The target is a chalcone isomerase domain-containing protein from bacteria.

Target sequence: MKNCLLYCIVLTLFFSLTGNPAQARERAGVKFEESISIEGTELTLNGLALRSERVLFMNFNIYAAGLYVLNKTQDAEAILASDTPRHLVTHFLHSRVSRKELTDAWKESFTRHNYQGEKVDQFIAFHSEEMKRGEKMIFTYIPGKGTTVTMKGKVCGTIPGKDFADALFSIYIGNNAGLPRIRDGLLGR

Starting nanobody, numbered sequentially along its chain: QVQLVESGGGLVQAGGSLKVSCAASGRLSERSSLAWFRQAPGKEREFVSGIFPGGELFYADSVKGRFTISRDNTKNTVSLQMDSLKPEDTAVYYCAAEDIKNLLAPGPERNVYWGQGTQVTVSS

Predicted complex (target, then binder):
């Protein structure tokens, strides 16, 4: 197994050469590479956001998020109208976010965006566990394939259709986004 | 509907210790945060210490290392143990609770409750 260590080193160096550390942005101690490869297509980091809250004058961070798109833009409609790959990474910073909090927030958010049905039920069913500090929630839209949901490094499933992808990403960047600071950050504003 | 009642205030010599407690009557959600604030004469109310539902603790710099906050969910109480007290700790101490239904909701619904306060006086 000497070659296992060499493969690990070579693989690390190969990724390091393609993902130069000087080509990364940071938010709240979380690094996001400026570019990533998704199924052979290079996507660029469009923007970063930090979700924080103030409770009884105590400030805390909930998550940092990064949006990757084919062509950088500050215009949400340019992203939503196009049928190109989209990749959103949410890195949780709070010690614990419960399963109920996640699923209830999704139900409220999809309702606010006038999107209901079996695809929403399927999406919510993927949220089977709580999220802890350091864990990731990832949404990857690929035209013709759909939106793949990855939770804690585990692929949960893929929901077909651009209609669902537009609804999901509109929650983050659309005109009716409930968190304008998150929208603006992800749009590079 | 939720009522917060502080107790344990009083007069204490500098360098001494005192424990204040806050009991909640009524139901707070498991997502409720609890905190102590204080207000000295002629000053604005200031944050002292707080505790999140997950147990994360917060302290103002002026009390860090001297004060300890704790929560007893079975008795629905929050307490503040105050050691090495100084005259500048003299204030009315208020218990506060903020009940947030969902931390992730856009514009989360919040209810904030305040106690009536308990006087802590530290003599030199």
């Amino acid at each position: 197994m000497k070659n296992c260590l060499l493969y690990c080193i070579v693989l690390t160096l190969f990724f390091s050469l393609t993902g130069n550390p000087a080509q990364a942005r940071e938010r709240a101690g979380v690094k996001f590479e400026e570019s990533i490869s998704i199924e052979g297509t290079e996507l660029t980091l469009n923007g970063l956001a930090l979700r924080s809250e103030r409770v009884l004058f105590m400030n805390f961070n909930i998550y940092a998020a990064g949006l990757y798109v084919l062509n950088k833009t500050q215009d949400a409609e340019a992203i939503l109208a196009s049928d190109t790959p989209r990749h959103l990474v949410t890195h949780f910073l709070h010690s614990r976010v419960s399963r109920k909090e996640l699923t209830d927030a999704w139900k409220e958010s999809f309702t606010r965006h006038n999107y209901q049905g079996e695809k929403v039920d399927q999406f919510i069913a993927f949220h089977s566990e709580e999220m802890k500090r350091g864990e990731k929630m990832i949404f990857t839209y690929i035209p013709g394939k759909g939106t793949t949901v990855t939770m804690k490094g585990k692929v949960c499933g893929t929901i077909p259709g651009k209609d669902f992808a537009d609804a999901l990403f509109s929650i983050y960047i659309g005109n009716n986004a409930g968190l304008p600071r998150i929208r603006d950050g992800l749009l590079g504003r | 509907q939720v009522q917060l009642v502080e107790s344990g205030g009083g007069l204490v010599q500098a360098g001494g210790s005192l424990k204040v407690s806050c009991a909640a009557s009524g139901r707070l959600s498991e997502r409720s945060s609890l905190a102590w604030f204080r207000q000295a004469p002629g000053k604005e109310r200031e944050f002292v210490s707080g505790i999140f539902p997950g147990g994360e603790l917060f302290y103002a710099d002026s009390v860090k290392g001297r004060f300890t906050i704790s929560r007893d969910n079975t008795k629905n109480t929050v307490s503040l143990q105050m050691d090495s007290l100084k005259p500048e700790d003299t204030a009315v101490y208020y218990c506060a609770a903020e009940d947030i239904k969902n931390l992730l909701a856009p514009g989360p619904e919040r209810n904030v409750y305040w106690g009536q306060g308990t006087q802590v006086t530290v003599s030199s």

All structures and binding outcomes here are computer predictions, not laboratory measurements.

## Mutant 1

What does E98V, in the binder's CDR3 loop, do to the starting design?

Result: E98V brings a large predicted loss. Binder E98 rests against target V55 and L56 and hydrogen-bonds to the L56 backbone. Valine's side chain cannot make that bond, which may be why the mutant has no reliable modelled placement.

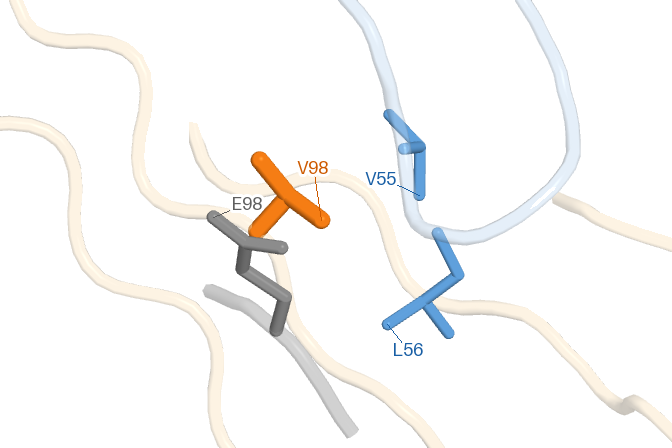
E98V beside target V55 and L56, with the old side chain gray, the new one orange and target residues blue. Throughout, dashed lines are the polar contacts of just the one model drawn; the text goes by what most predictions agree on, which may be fewer bonds.

## Mutant 2

How does the binder fare with an aromatic ring in CDR3, through N102F?

Result: The predicted loss from N102F is large. Binder N102 lies against target E101 and hydrogen-bonds to its backbone. The mutant's position is uncertain, but a bulky ring that cannot form this bond probably suits the polar site poorly.

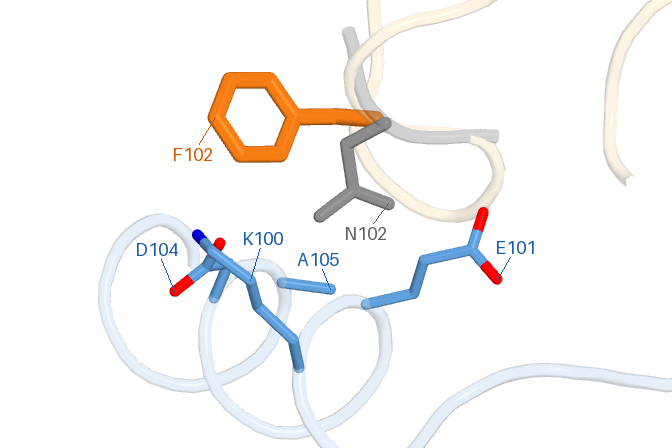
N102F with target K100, E101, D104 and A105.

## Mutant 3

What follows when V112I adds one carbon to a CDR3 side chain?

Result: V112I leaves predicted binding about the same. Binder V112 only grazes target L56, and isoleucine finds no consistent contact, so little seems to be at stake. The edit is not kept.

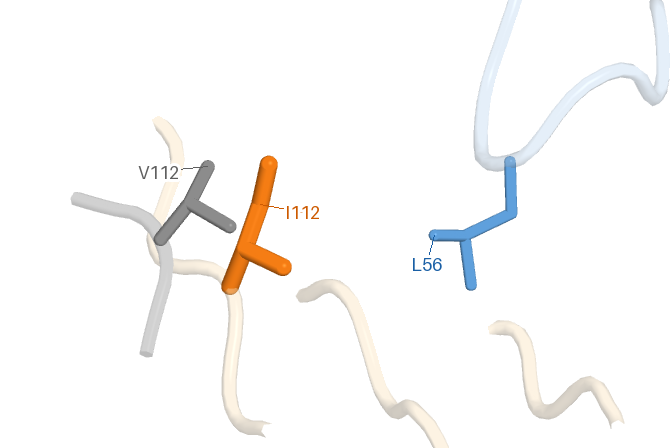
V112I near target L56.

## Mutant 4

What happens when R110F trades a CDR3 charge for a ring?

Result: R110F gives a predicted loss. Binder R110 forms a salt bridge with target E53, which neutral phenylalanine cannot replace. That is the likely cause, though the mutant complex is too uncertain to inspect.

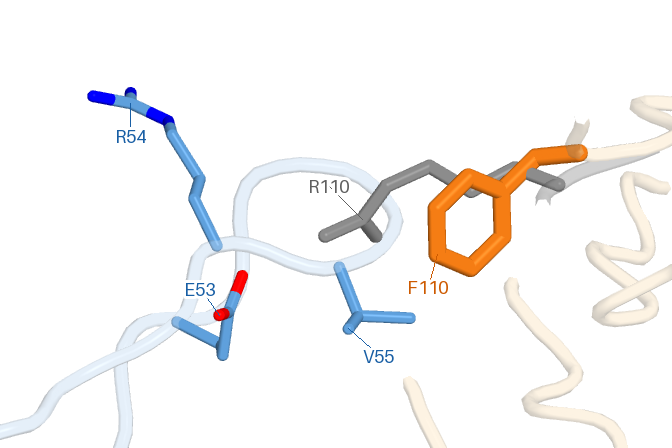
R110F laid onto the parent's pose, with target E53, R54 and V55.

## Mutant 5

How does E98L, with a side chain close to glutamate in size, compare with the parent sequence?

Result: E98L produces a predicted loss, and no dependable binding arrangement emerges. Leucine could in principle cover target V55 and L56, but like valine it lacks an acceptor for the backbone hydrogen bond. Hydrophobic contact alone appears insufficient here.

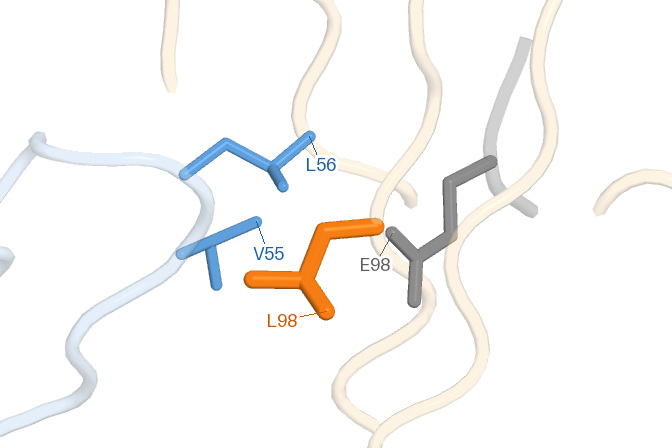
E98L beside target V55 and L56.

## Mutant 6

What is the effect of G55D, which places an acid in the binder's CDR2?

Result: G55D yields a predicted gain and enters the parent sequence. Neither glycine nor aspartate touches the target consistently, so direct contacts do not explain it. Elsewhere, target L56 trades packing against binder A35 and F37 for binder S33 and F52. Binder R31 gains packing against target E101, while binder L103 leaves target F60.

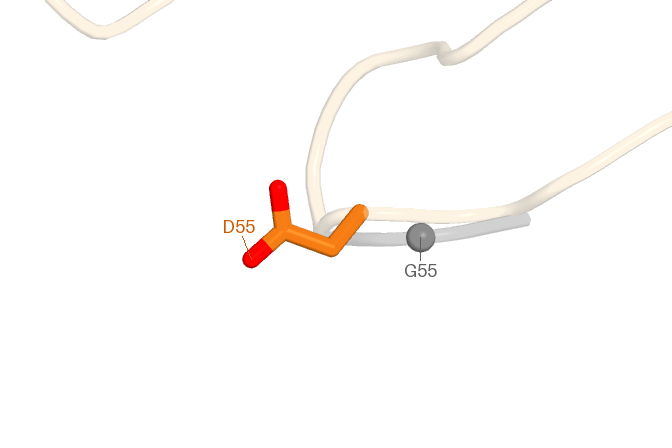
G55D, with no target residue close enough to be drawn.

## Mutant 7

What comes of enlarging a CDR1 side chain with A35I?

Result: A large predicted loss follows A35I. Binder A35 just brushes target L56, and the mutant cannot be placed with confidence. Branched isoleucine may crowd that leucine or disturb the nanobody's own packing.

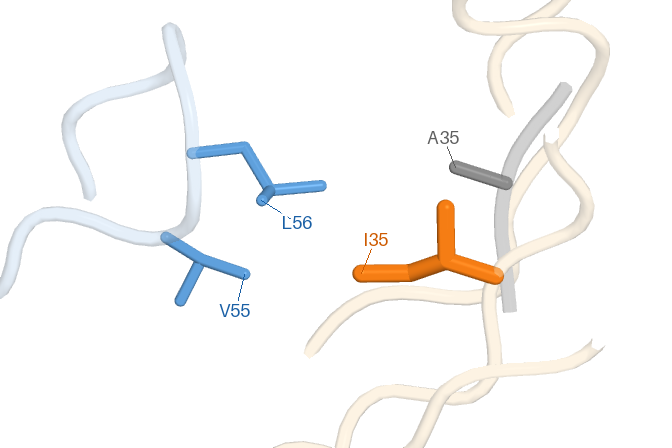
A35I near target V55 and L56.

## Mutant 8

How do F52E and E56S in CDR2 fare together with E98F in CDR3?

Result: Together they cause a large predicted loss, leaving no trustworthy pose. In the parent, binder F52 covers target V55, L56, M58 and F60, a hydrophobic patch unlikely to welcome glutamate. Binder E56 hydrogen-bonds to target S95 and pairs with target R133, whereas serine is shorter and uncharged. E98F removes the group that bonds to the target L56 backbone. Any of the three could contribute.

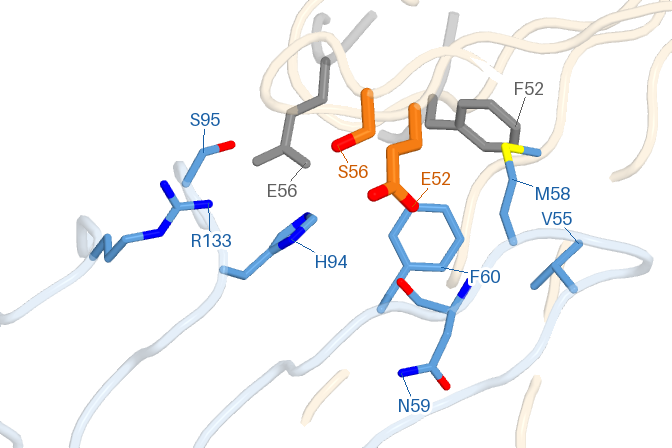
F52E and E56S with target V55, M58, F60, H94, S95 and R133.

## Mutant 9

What do A35F in CDR1 and L103M and P106W in CDR3 do in combination?

Result: The combination shows a large predicted loss. Binder A35 sits at the edge of target L56, and binder P106 lightly touches target R51 and E53. Binder L103 nestles against target I62 and H94, its backbone bonding to target E101. Two big rings and a flexible methionine may upset this fit, but the mutant's pose is unresolved and the edits' effects cannot be separated.

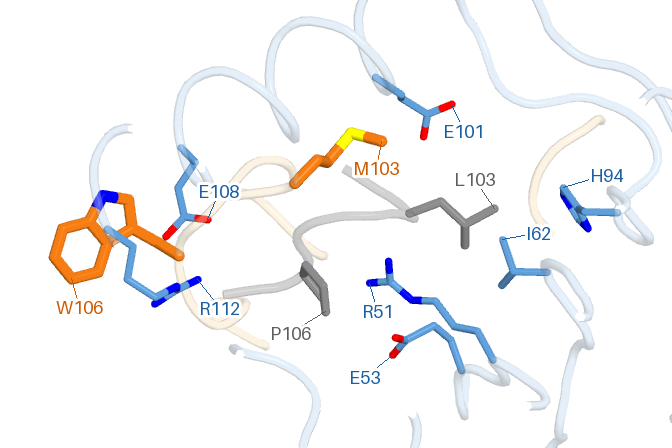
L103M and P106W laid onto the parent's pose, with target R51, E53, I62, H94 and E101.

## Mutant 10

How does the interface respond to A96N at the base of CDR3?

Result: With A96N comes a large predicted loss. Both side chains merely skim target L56, but the binder shifts. Binder S33, F47 and P53 lose their packing against target L56, M58 and V55, respectively. New contacts, including binder F37 with target L56 and binder F47 with target F57, apparently do not compensate. A larger, polar residue may fit poorly beside this hydrophobic loop.

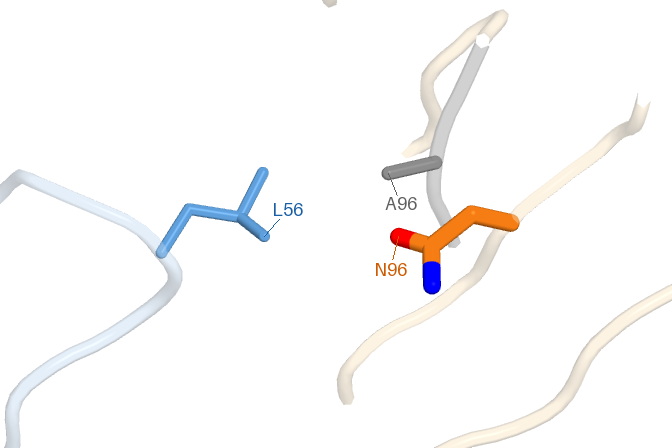
A96N near target L56.

## Mutant 11

What does moving a side-chain branch do in the CDR3 edit L103I?

Result: L103I earns a predicted gain and joins G55D in the parent sequence. The residue keeps its contact with target I62 and its backbone hydrogen bond to target E101, but exchanges packing against target H94 for target E53. Branching nearer the backbone may match this surface better while preserving hydrophobic character.

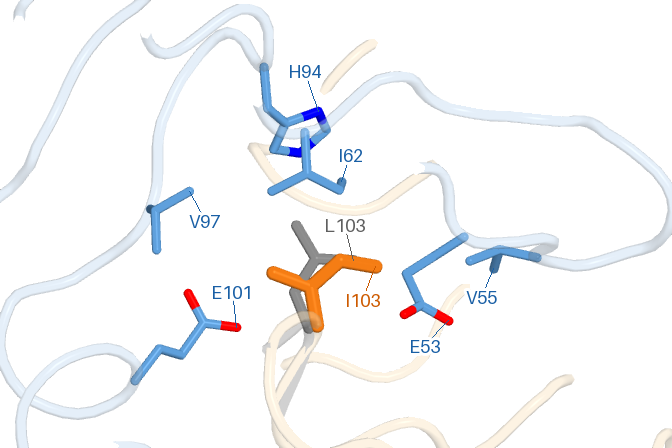
L103I among target E53, V55, I62, H94, V97 and E101.

## Mutant 12

How does flexible methionine perform in CDR3, as E98M?

Result: E98M registers a predicted loss. Methionine lies against target V55 and L56, but the hydrogen bond to the L56 backbone is gone, as is the one from binder R110 to the target R54 backbone. Together with valine and leucine, this suggests that glutamate's polar tip is what matters.

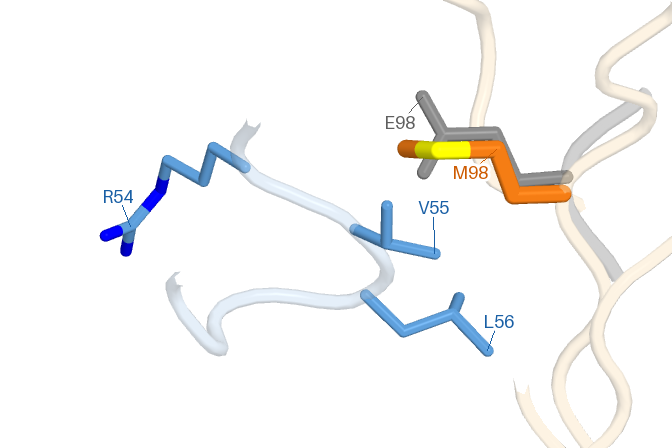
E98M with target R54, V55 and L56.

## Mutant 13

What happens when N102D turns a CDR3 amide into an acid?

Result: N102D leads to a large predicted loss. Aspartate still touches target E101 but loses the bond to its backbone and brings negative charge close to target E101 and D104. Binder I103 also loses contact with target E53. Like phenylalanine, aspartate lacks a side-chain hydrogen-bond donor, and repulsion probably adds to the cost.

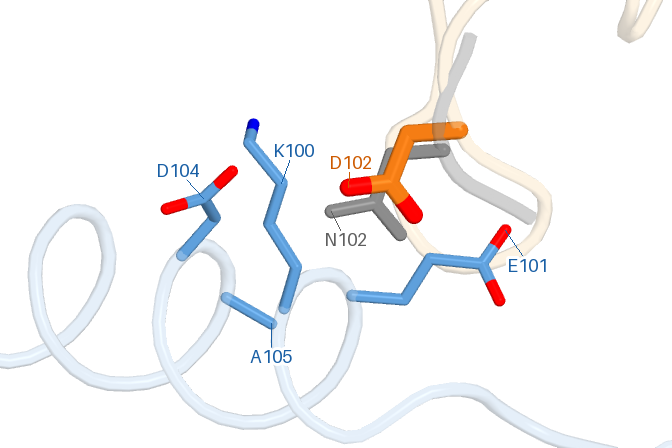
N102D with target K100, E101, D104 and A105.

## Mutant 14

What does a positive charge do in CDR3, introduced by P106R?

Result: Predicted binding is essentially unchanged by P106R, which is not carried forward. Proline's faint contacts with target R51 and E53 give way to arginine lying against target R112. Repulsion between the two positive charges may cancel the added packing.

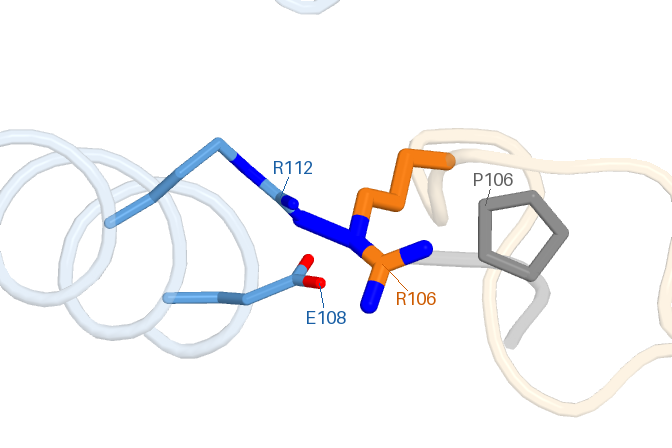
P106R with target E108 and R112, the parent binder laid onto the mutant's pose.

## Mutant 15

How does the binder fare with F58K in CDR2 plus A105L and V112I in CDR3?

Result: The set delivers a predicted gain, and all three edits enter the parent sequence. Binder K58 retains phenylalanine's contacts with target M58 and F60, plausibly through its hydrocarbon stem. Binder I112 touches target L56 and F57, as valine does in the parent. Where binder A105 scarcely reaches the target, L105 sits against target A105 and E108, and its backbone hydrogen-bonds to target R51.

Nearby, the backbone bond of binder I103 switches from target E101 to R51, and binder P106 meets target G178 and L179. Binder R31 no longer lies near the like charge of target R96, while binder E56 loses its salt bridge to target R133. Leucine's added reach is a plausible contributor, but no single edit can be credited.

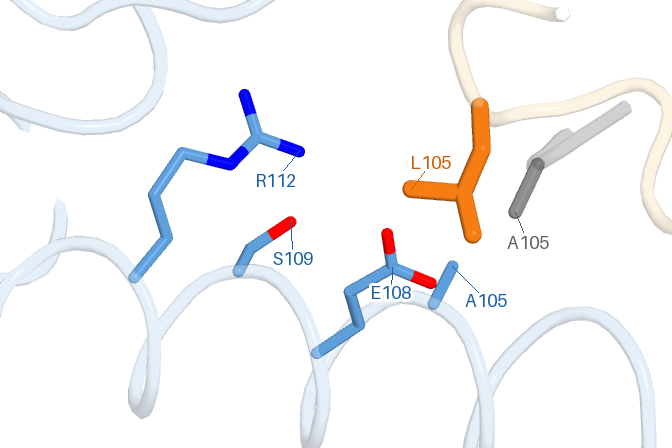
Binder edit A105L with target A105, E108, S109 and R112.

## Mutant 16

What is the joint effect of R31N in CDR1 and L104I and L105P in CDR3?

Result: These edits add up to a large predicted loss. The shorter binder N31 hardly reaches target E101. Binder I104 keeps target Y63 but trades target V97, L102 and A105 for I62 and F92. Binder P105 still touches target A105, yet loses target E108 and the backbone bond to target R51. The bond from binder N102 to target E101 also disappears. Rigid proline may reshape the loop, although its effect is not isolated.

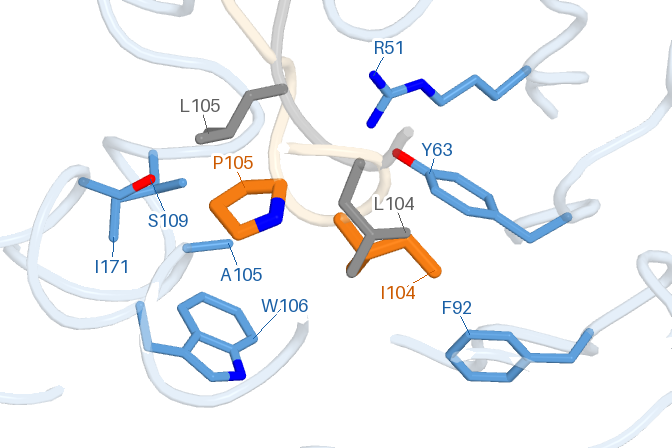
L104I and L105P with target R51, Y63, F92, A105, W106 and S109.

## The best design and what the target favors

Mutant 15 is the best design overall. It carries G55D, F58K, L103I, A105L and V112I, for a large predicted gain over the start.

Final sequence: QVQLVESGGGLVQAGGSLKVSCAASGRLSERSSLAWFRQAPGKEREFVSGIFPGDELKYADSVKGRFTISRDNTKNTVSLQMDSLKPEDTAVYYCAAEDIKNILLPGPERNIYWGQGTQVTVSS

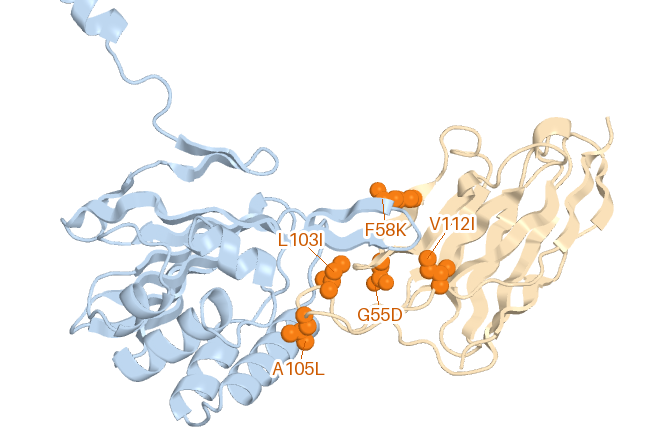
The whole final complex, with the target pale blue, the binder pale orange and side chains that differ from the start as orange spheres.

The predictions favor a hydrophobic cover for target V55, L56, F57, M58 and F60, supplied by binder F37, F52, I100, I112 and W114, with lysine tolerated at binder position 58. Within that cover, they favor glutamate at binder position 98, hydrogen-bonded to the target L56 backbone.

Along CDR3, the favored pattern is an amide at N102, bonding to the target E101 backbone, followed by aliphatic I103, L104 and L105. These three lie against target I62, Y63, V97, L102 and A105, and the backbones of binder I103 and L105 bond to target R51. A positive side chain at binder position 110 pairs with target E53. Aspartate is favored at binder position 55 and pairs with target R96 in the final model, though that bridge is absent when the edit first appears.

The predictions argue against nonpolar replacements for binder E98 or R110, an acid or aromatic ring at binder N102, and the larger side chains tried at binder A35 and A96. Charge at binder position 52 and proline at binder position 105 also look unfavorable, but that evidence comes only from combined edits.